The target is the DUF6894 domain-containing protein from Georhizobium profundi.

Target sequence: MSIPMPRYFFDVIDAAGVHRDQEGQLFPTAQAADDEALIALLDIAREDMPKRRGGSLRIDVRNDQDNSIARKFLEVHQDVIEG

Starting nanobody, numbered sequentially along the chain: DVQLVESGGGLVQAGGSLRVSCAASGRTSSIYLMGWFRQAPGKEREFVAAIRWSSGRTYYADSVKGRFTISRDSAKNTVYLQMNSLKPEDTAVYYCAASGSSLAGLYLSPSTFDYWGQGTQVTVSS

This is the structural model for those sequences.
Amino acid sequence: MSIPMPRYFFDVIDAAGVHRDQEGQLFPTAQAADDEALIALLDIAREDMPKRRGGSLRIDVRNDQDNSIARKFLEVHQDVIEG
Amino acid sequence: DVQLVESGGGLVQAGGSLRVSCAASGRTSSIYLMGWFRQAPGKEREFVAAIRWSSGRTYYADSVKGRFTISRDSAKNTVYLQMNSLKPEDTAVYYCAASGSSLAGLYLSPSTFDYWGQGTQVTVSS
């Protein structure tokens, strides 16, 4: 008995635009793909957001039927705080 | 403007160990991810392992997990690949590769990597 390993796609959206994933990666479960999306979001943000002094970053996870199954979003906001 | 130089390849018996290294020079501040691909005769170049420079997070192909360990010495701009429990199917030219894209890691295809070494031969005899 063999179980096909599903393919998941990770689109990256930031202020510069959308990087649509056309190749995808194999993960044994949706949870594994979701976990990777979170880790990748934080890795990219650590490297990009200090250069932009903040901003927004999103990763959309799609399955092989082109259905969105998860979104990870990170944004750094700045509020002026004074009387 | 980034040069990558591999060293440490060679011949080793199955079950043995080998360590390869890659030194980066030039504009190394532009590198986000550094690692290794390999190519056996008649096959396509395949991802082996990589390490993210800022965080030290590591990435491994399933075929090498548990046997290979990537590490870095950031003071020397050098990455190391420790290969244990080697099998004849690990025989290949191992290429050092580096990426100037923060999206590297999430995407690990050869097209995501901007800089390549000349390769070092690793041969595993049975």

All structures and binding outcomes described here were computed, and none was measured.

## Candidate 1: position 32

The first replacement was Y to K at position 32, in the binder's CDR1. On this prediction, it would make binding stronger. Like the tyrosine, the lysine lay against the target's E47, but it traded a hydrogen bond to K51 for an awkward closeness of like charges. The binder's S102 also came to rest against E47. A positive charge may suit this largely acidic helix, though the contacts did not clearly explain the gain. This became the working design.

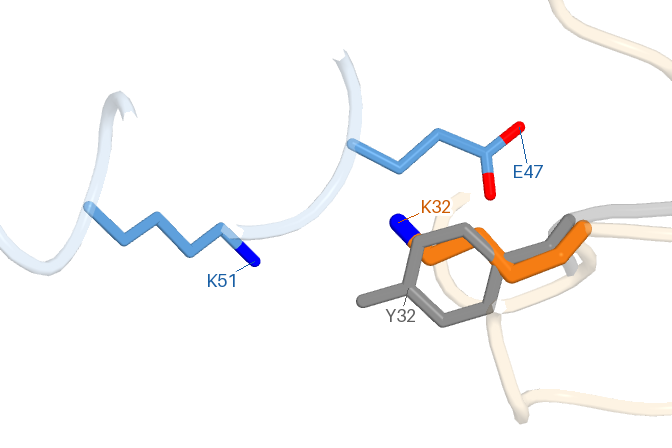
Y to K at position 32 beside target E47 and K51, with the old side chain gray, the new one orange and target residues blue. Throughout, dashed lines are the polar contacts of just the one model drawn; some don't hold up in repeat predictions, and the text doesn't count them.

## Candidate 2: positions 103 and 108

Two CDR3 replacements came together, L to F at position 103 and L to K at 108. The variant's affinity was estimated to be far below that of the working design. L103 had nestled against the target's V12, H19 and I44, while L108 had made no consistent contact. The variant could not be placed reliably on the target, leaving the cause unclear, and it was dropped.

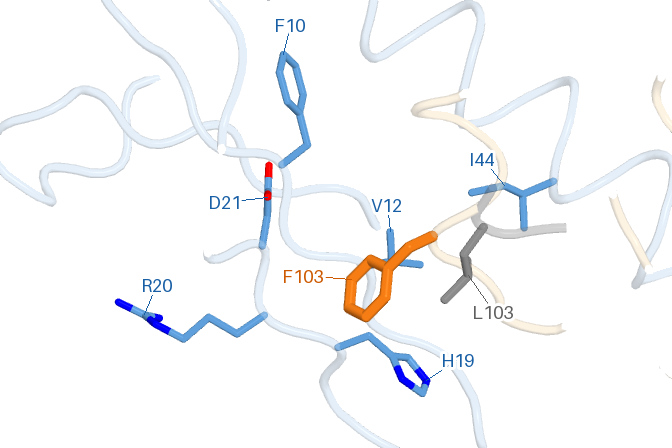
L to F at position 103, with target F10, V12, H19, D21 and I44.

## Candidate 3: positions 52, 54 and 107

With R to N at position 52, S to T at 54 and Y to F at 107, the modelled binder ended up binding far worse. In CDR2, R52 had formed salt bridges with the target's D43 and E47, and S54 had hydrogen-bonded to E47. Y107 had bonded to the backbone of target F10 and H19. Removing a charge and a tyrosine hydroxyl plausibly cost these interactions, but no dependable complex emerged to show it. None of the replacements was kept.

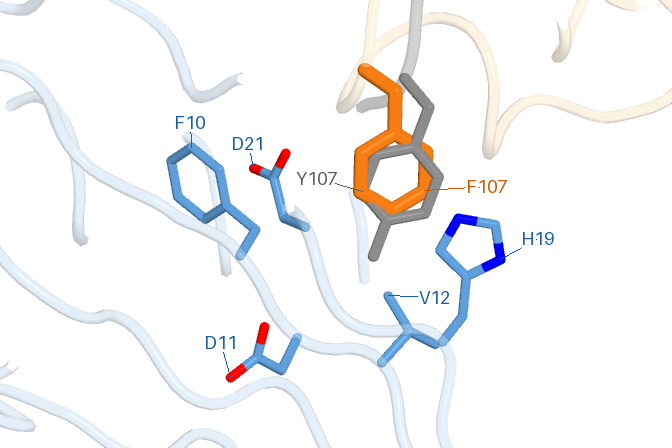
Y to F at position 107, near target F10, V12, H19 and D21.

## Candidate 4: position 107

Next came Y to W at position 107 alone. Against the working design, it was predicted to bind far worse. The indole still lay on the target's H19 and D21, reached V12 and hydrogen-bonded to D21, but the tyrosine's bonds to the F10 and H19 backbone were gone. Here the larger ring apparently did not make up for that anchoring, so tyrosine stayed.

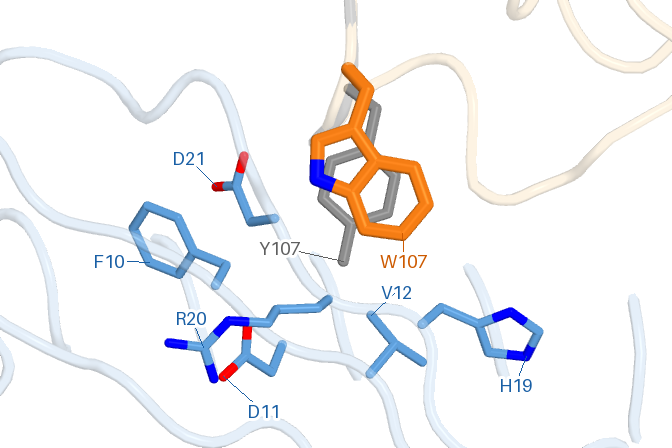
Y to W at position 107, with target F10, V12, H19 and D21.

## Candidate 5: position 52

If R to K at position 52 were introduced, binding would be expected to weaken. The lysine only grazed the target's D43 and E47, both of which the arginine had bridged, and the binder's S54 and S102 lost their packing on E47 and I44, respectively. Charge alone seemed insufficient, probably because spanning these carboxylates takes arginine's reach and broad guanidinium group. Arginine was retained.

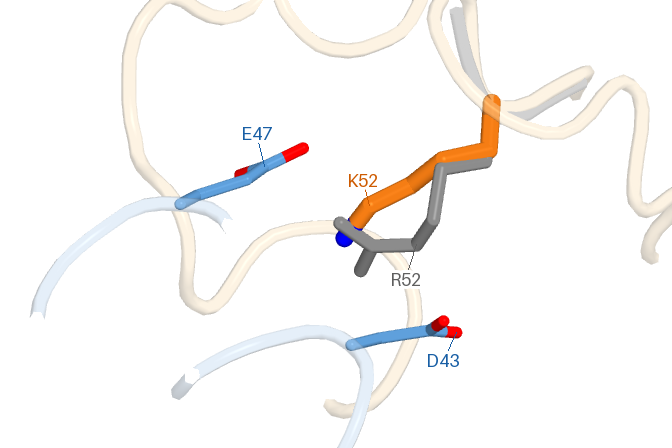
R to K at position 52, opposite target D43 and E47.

## Candidate 6: positions 55 and 59

This candidate combined S to N at position 55 with Y to R at 59, both in CDR2. On this prediction, the pair would strengthen binding. Both old residues had merely brushed the target's D43. N55 now hydrogen-bonded to it, while R59 lay against E36, formed a salt bridge with it and hydrogen-bonded to Q25. Elsewhere, binder Y107 gained packing on F10 and K32 lost its packing on E47. Putting underused positions to work on the acidic helix probably helped, though their shares could not be separated. Both entered the working design.

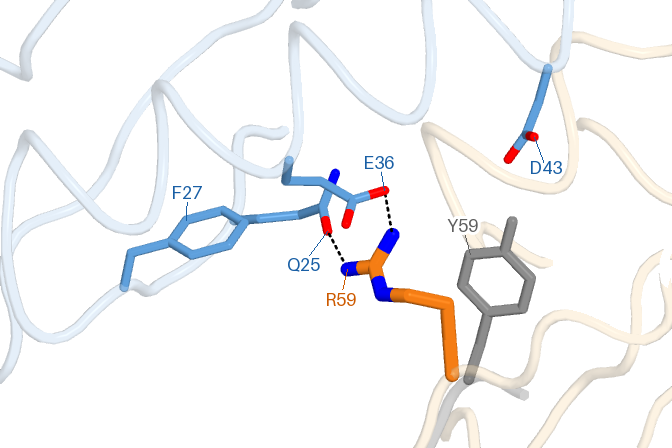
Y to R at position 59, with target Q25, F27, E36 and D43.

## Candidate 7: positions 33, 103 and 107

The replacements were L to V at position 33, L to Y at 103 and Y to W at 107. Affinity was estimated to be far higher than that of the working design. Neither residue at 33, in CDR1, touched the target consistently. Y103 kept the leucine's contacts with target V12 and I44, exchanged H19 for L57 and added a hydrogen bond to D14. W107 covered V12, H19 and D21, and the binder's L106 gained contact with I44 and I59.

Unlike in candidate 4, the tryptophan preserved the bond to the F10 backbone. Its value evidently depended on its surroundings, and the CDR3 residues may have fitted the hydrophobic patch better as a set. No single replacement could take the credit, and all three were carried forward.

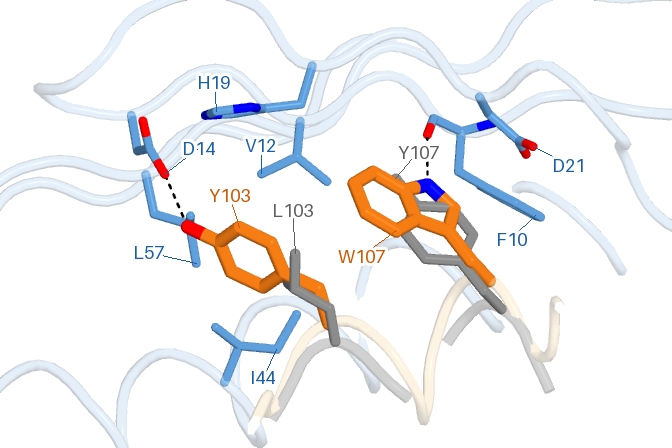
Y to W at position 107 and L to Y at 103, with target F10, V12, D14, H19, D21, I44 and L57.

## Candidate 8: positions 103, 106 and 109

With Y to F at position 103, L to F at 106 and S to D at 109, all in CDR3, predicted binding ended up far worse. Lacking a hydroxyl, F103 lost the bond to target D14, and it touched H19 instead of L57. F106 kept most of the leucine's contacts but exchanged I44 for E36. D109 put a negative charge beside the target's E23, where serine had made a hydrogen bond. Any of these could have hurt, and the working design stood.

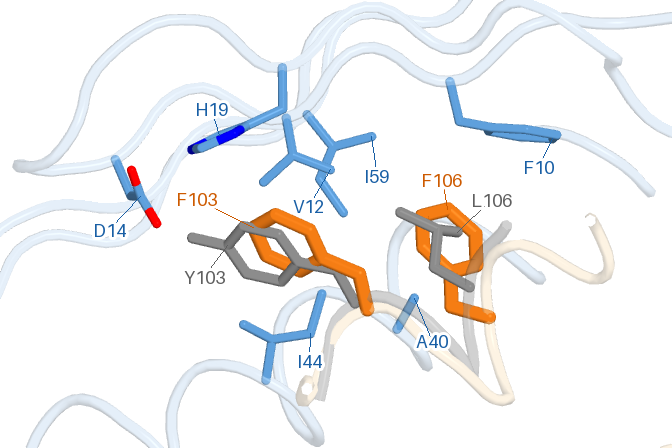
L to F at position 106 and Y to F at 103, with target F10, V12, D14, H19, A40, I44 and I59.

## Candidate 9: positions 52, 103 and 108

This candidate carried R to M at position 52, Y to S at 103 and L to N at 108. Compared with the working design, it was computed to bind far worse. Methionine could not replace the salt bridges to target D43 and E47, and serine was presumably too small to span V12, I44 and L57. L108 had only skimmed Q25. With no trustworthy placement of the variant, these explanations remained inferences. It was set aside.

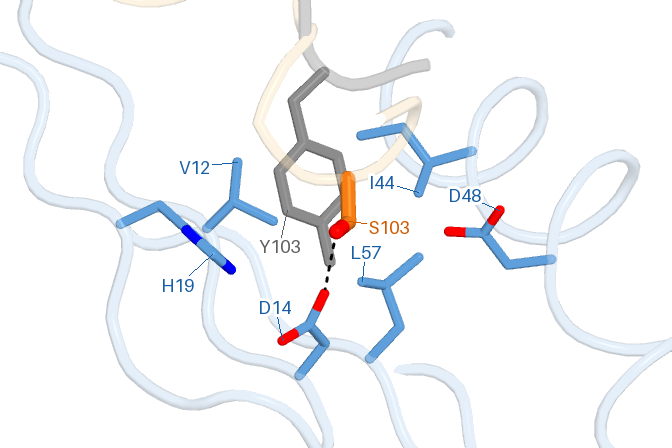
Y to S at position 103, with target V12, D14, I44 and L57.

## Candidate 10: positions 54, 102 and 103

If S to D at position 54, S to T at 102 and Y to V at 103 were introduced, binding would be expected to weaken greatly. The serines had hydrogen-bonded to the target's E47 and D48, respectively. Aspartate might repel E47, threonine might crowd the helix, and valine could not offer tyrosine's bond to D14. The complex was too uncertain to distinguish these possibilities, and nothing was kept.

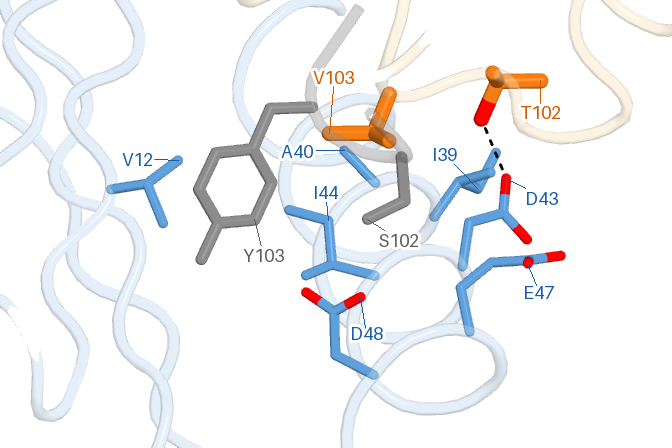
Y to V at position 103 and S to T at 102, with target V12, I44, E47 and D48.

## Candidate 11: positions 103 and 105

Here Y to H at position 103 accompanied G to S at 105. On this prediction, they would make binding much weaker. Histidine still touched the target's V12 and I44 but no longer engaged D14 or L57, and binder L106 slipped off I44 and I59. Position 105 hardly met E36 either way. The shorter ring was a plausible cause, although losing glycine could also have altered the loop. Neither replacement was adopted.

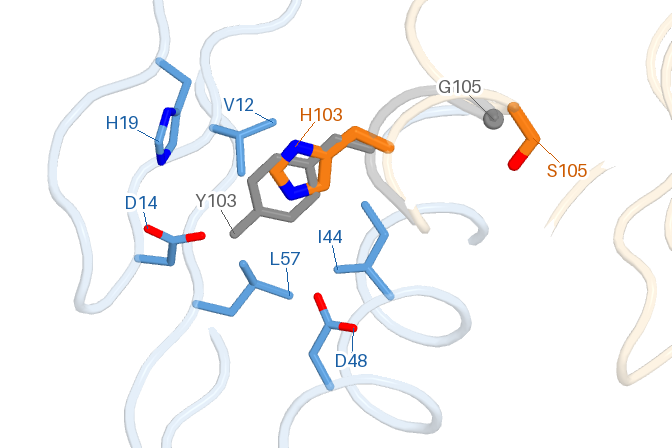
Y to H at position 103 and G to S at 105, with target V12, D14, I44 and L57.

## Candidate 12: positions 52 and 59

For R to K at position 52 with R to N at 59, affinity was estimated to be far lower than the working design's. K52 only brushed the target's D43 and N59 only brushed E36, so the arginines' salt bridges and the bond to Q25 vanished. A new salt bridge from binder K32 to E47 apparently could not compensate. Both arginines stayed.

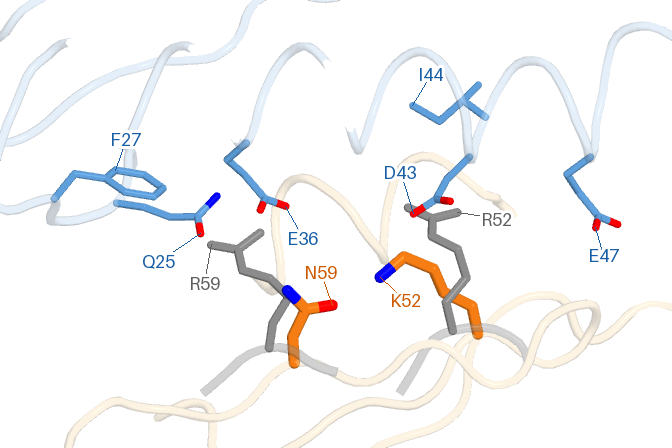
R to K at position 52 and R to N at 59, with target Q25, E36, D43 and E47.

## Candidate 13: positions 54 and 59

With S to D at position 54 and R to F at 59, the modelled binder ended up binding worse. D54 set a carboxylate against the target's E47 in place of a hydrogen bond, and binder R52 lost its salt bridge to that glutamate. F59 scarcely reached E36 and made no bond to Q25. Both replacements seemed poorly matched to an acidic surface, and neither was retained.

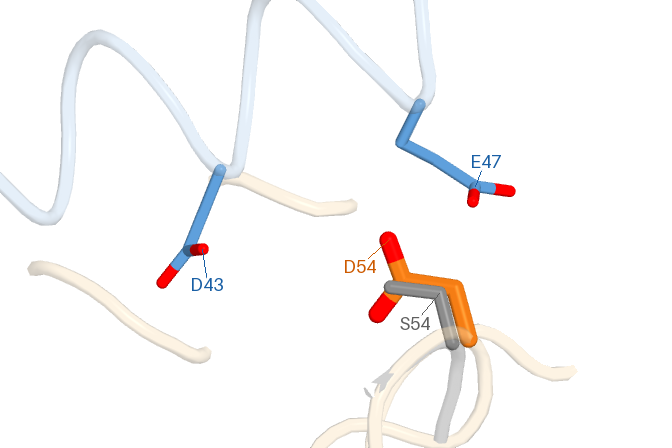
S to D at position 54, beside target D43 and E47.

## Candidate 14: position 110

The replacement was P to K at position 110, in CDR3. It was predicted to bind about as well as the working design. Both residues had only glancing contact with the target's E23, so the added charge seemingly gained little without a salt bridge. Proline remained.

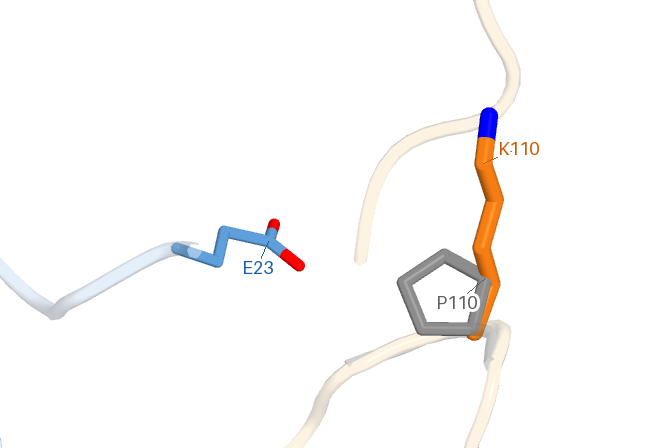
P to K at position 110, near target E23.

## Candidate 15: positions 52, 102 and 108

If R to I at position 52, S to I at 102 and L to M at 108 were introduced, computed binding would weaken sharply. I52 touched the target's D43 but offered no salt bridges. I102 lay against D43, I44 and E47 but gave up the hydrogen bond to D48, while M108 settled against Q25. Binder Y103 and L106 also lost L57 and I44, respectively. Nonpolar contact appeared a poor substitute for pairing with the carboxylates, and the candidate was dropped.

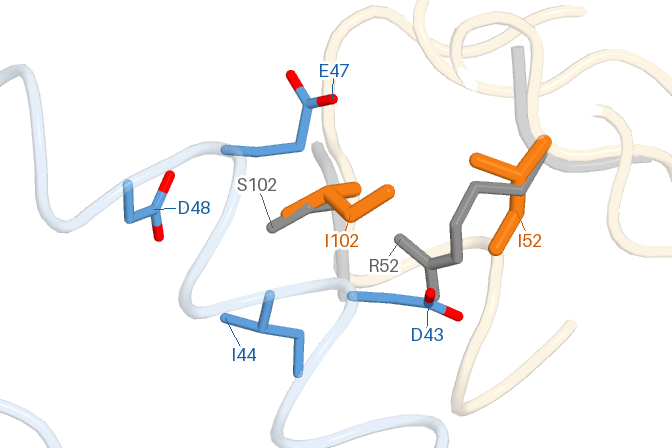
S to I at position 102 and R to I at 52, with target D43, I44, E47 and D48.

## Candidate 16: positions 59 and 108

This candidate paired R to P at position 59 with L to T at 108. On this prediction, binding would be much weaker. T108 gained a hydrogen bond to the target's G24 backbone and packing on Q25, but proline abandoned the arginine's interactions with E36 and Q25. Binder Y103 also lost L57, and L106 lost I44 and I59. These losses probably outweighed the new bond, and the working design was unchanged.

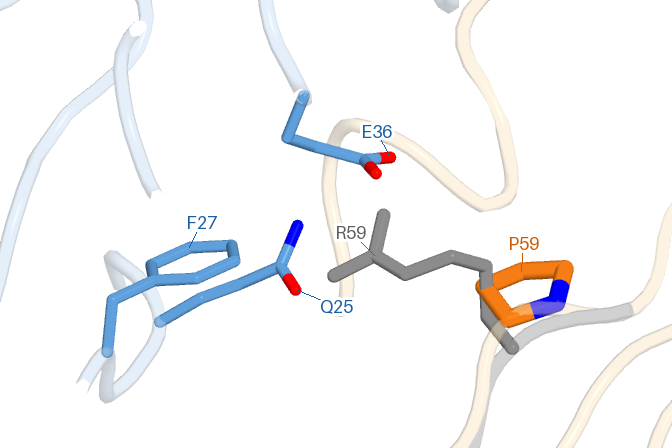
R to P at position 59, with target Q25, F27 and E36.

## The final design and the target's preferences

The best design was candidate 7, which carried K32, V33, N55, R59, Y103 and W107. It was predicted to bind far better than the starting nanobody, with a confidently modelled interface.

Final sequence: DVQLVESGGGLVQAGGSLRVSCAASGRTSSIKVMGWFRQAPGKEREFVAAIRWSNGRTRYADSVKGRFTISRDSAKNTVYLQMNSLKPEDTAVYYCAASGSSYAGLWLSPSTFDYWGQGTQVTVSS

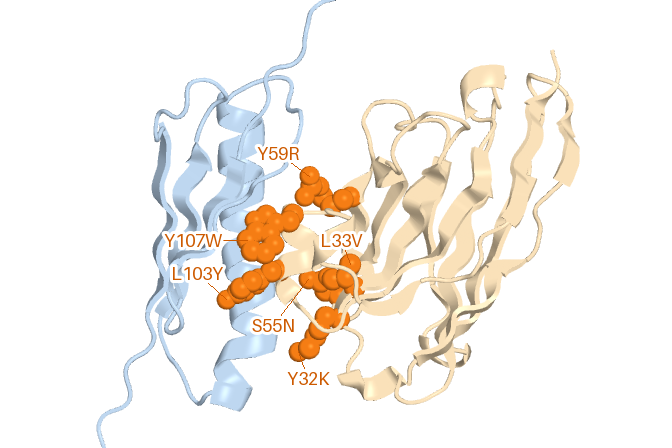
The whole final complex, with the target pale blue, the binder pale orange and side chains that differ from the start as orange spheres.

The predictions favored positive charges and hydrogen-bond donors along the target's acidic helix. Binder R52 bridged D43 and E47, and even lysine was a poorer substitute. R57, never varied, paired with E36 and D43, while R59 engaged E36 and Q25. K32 paired with D48 in the final model, despite the nearby K51. Small, neutral polar residues filled in, with S54 bonding to E47, N55 to D43, S102 to D48 and S109 to E23.

For the neighbouring hydrophobic patch, the predictions favored closely fitted CDR3 side chains. Y103 covered the target's V12, I44 and L57 while bonding to D14, and L106 lay against F10, A40, I44 and I59. Position 107 suited an aromatic residue able to bond to the F10 backbone, which tryptophan managed only in company with other changes.

The predictions argued against giving up the arginines at 52 and 59, placing acidic residues opposite target E47 or E23, or exchanging Y103 for a shorter side chain. Apart from R to K at 52, that evidence came from combined replacements, so it said more about the overall chemistry than about the cost of any one change.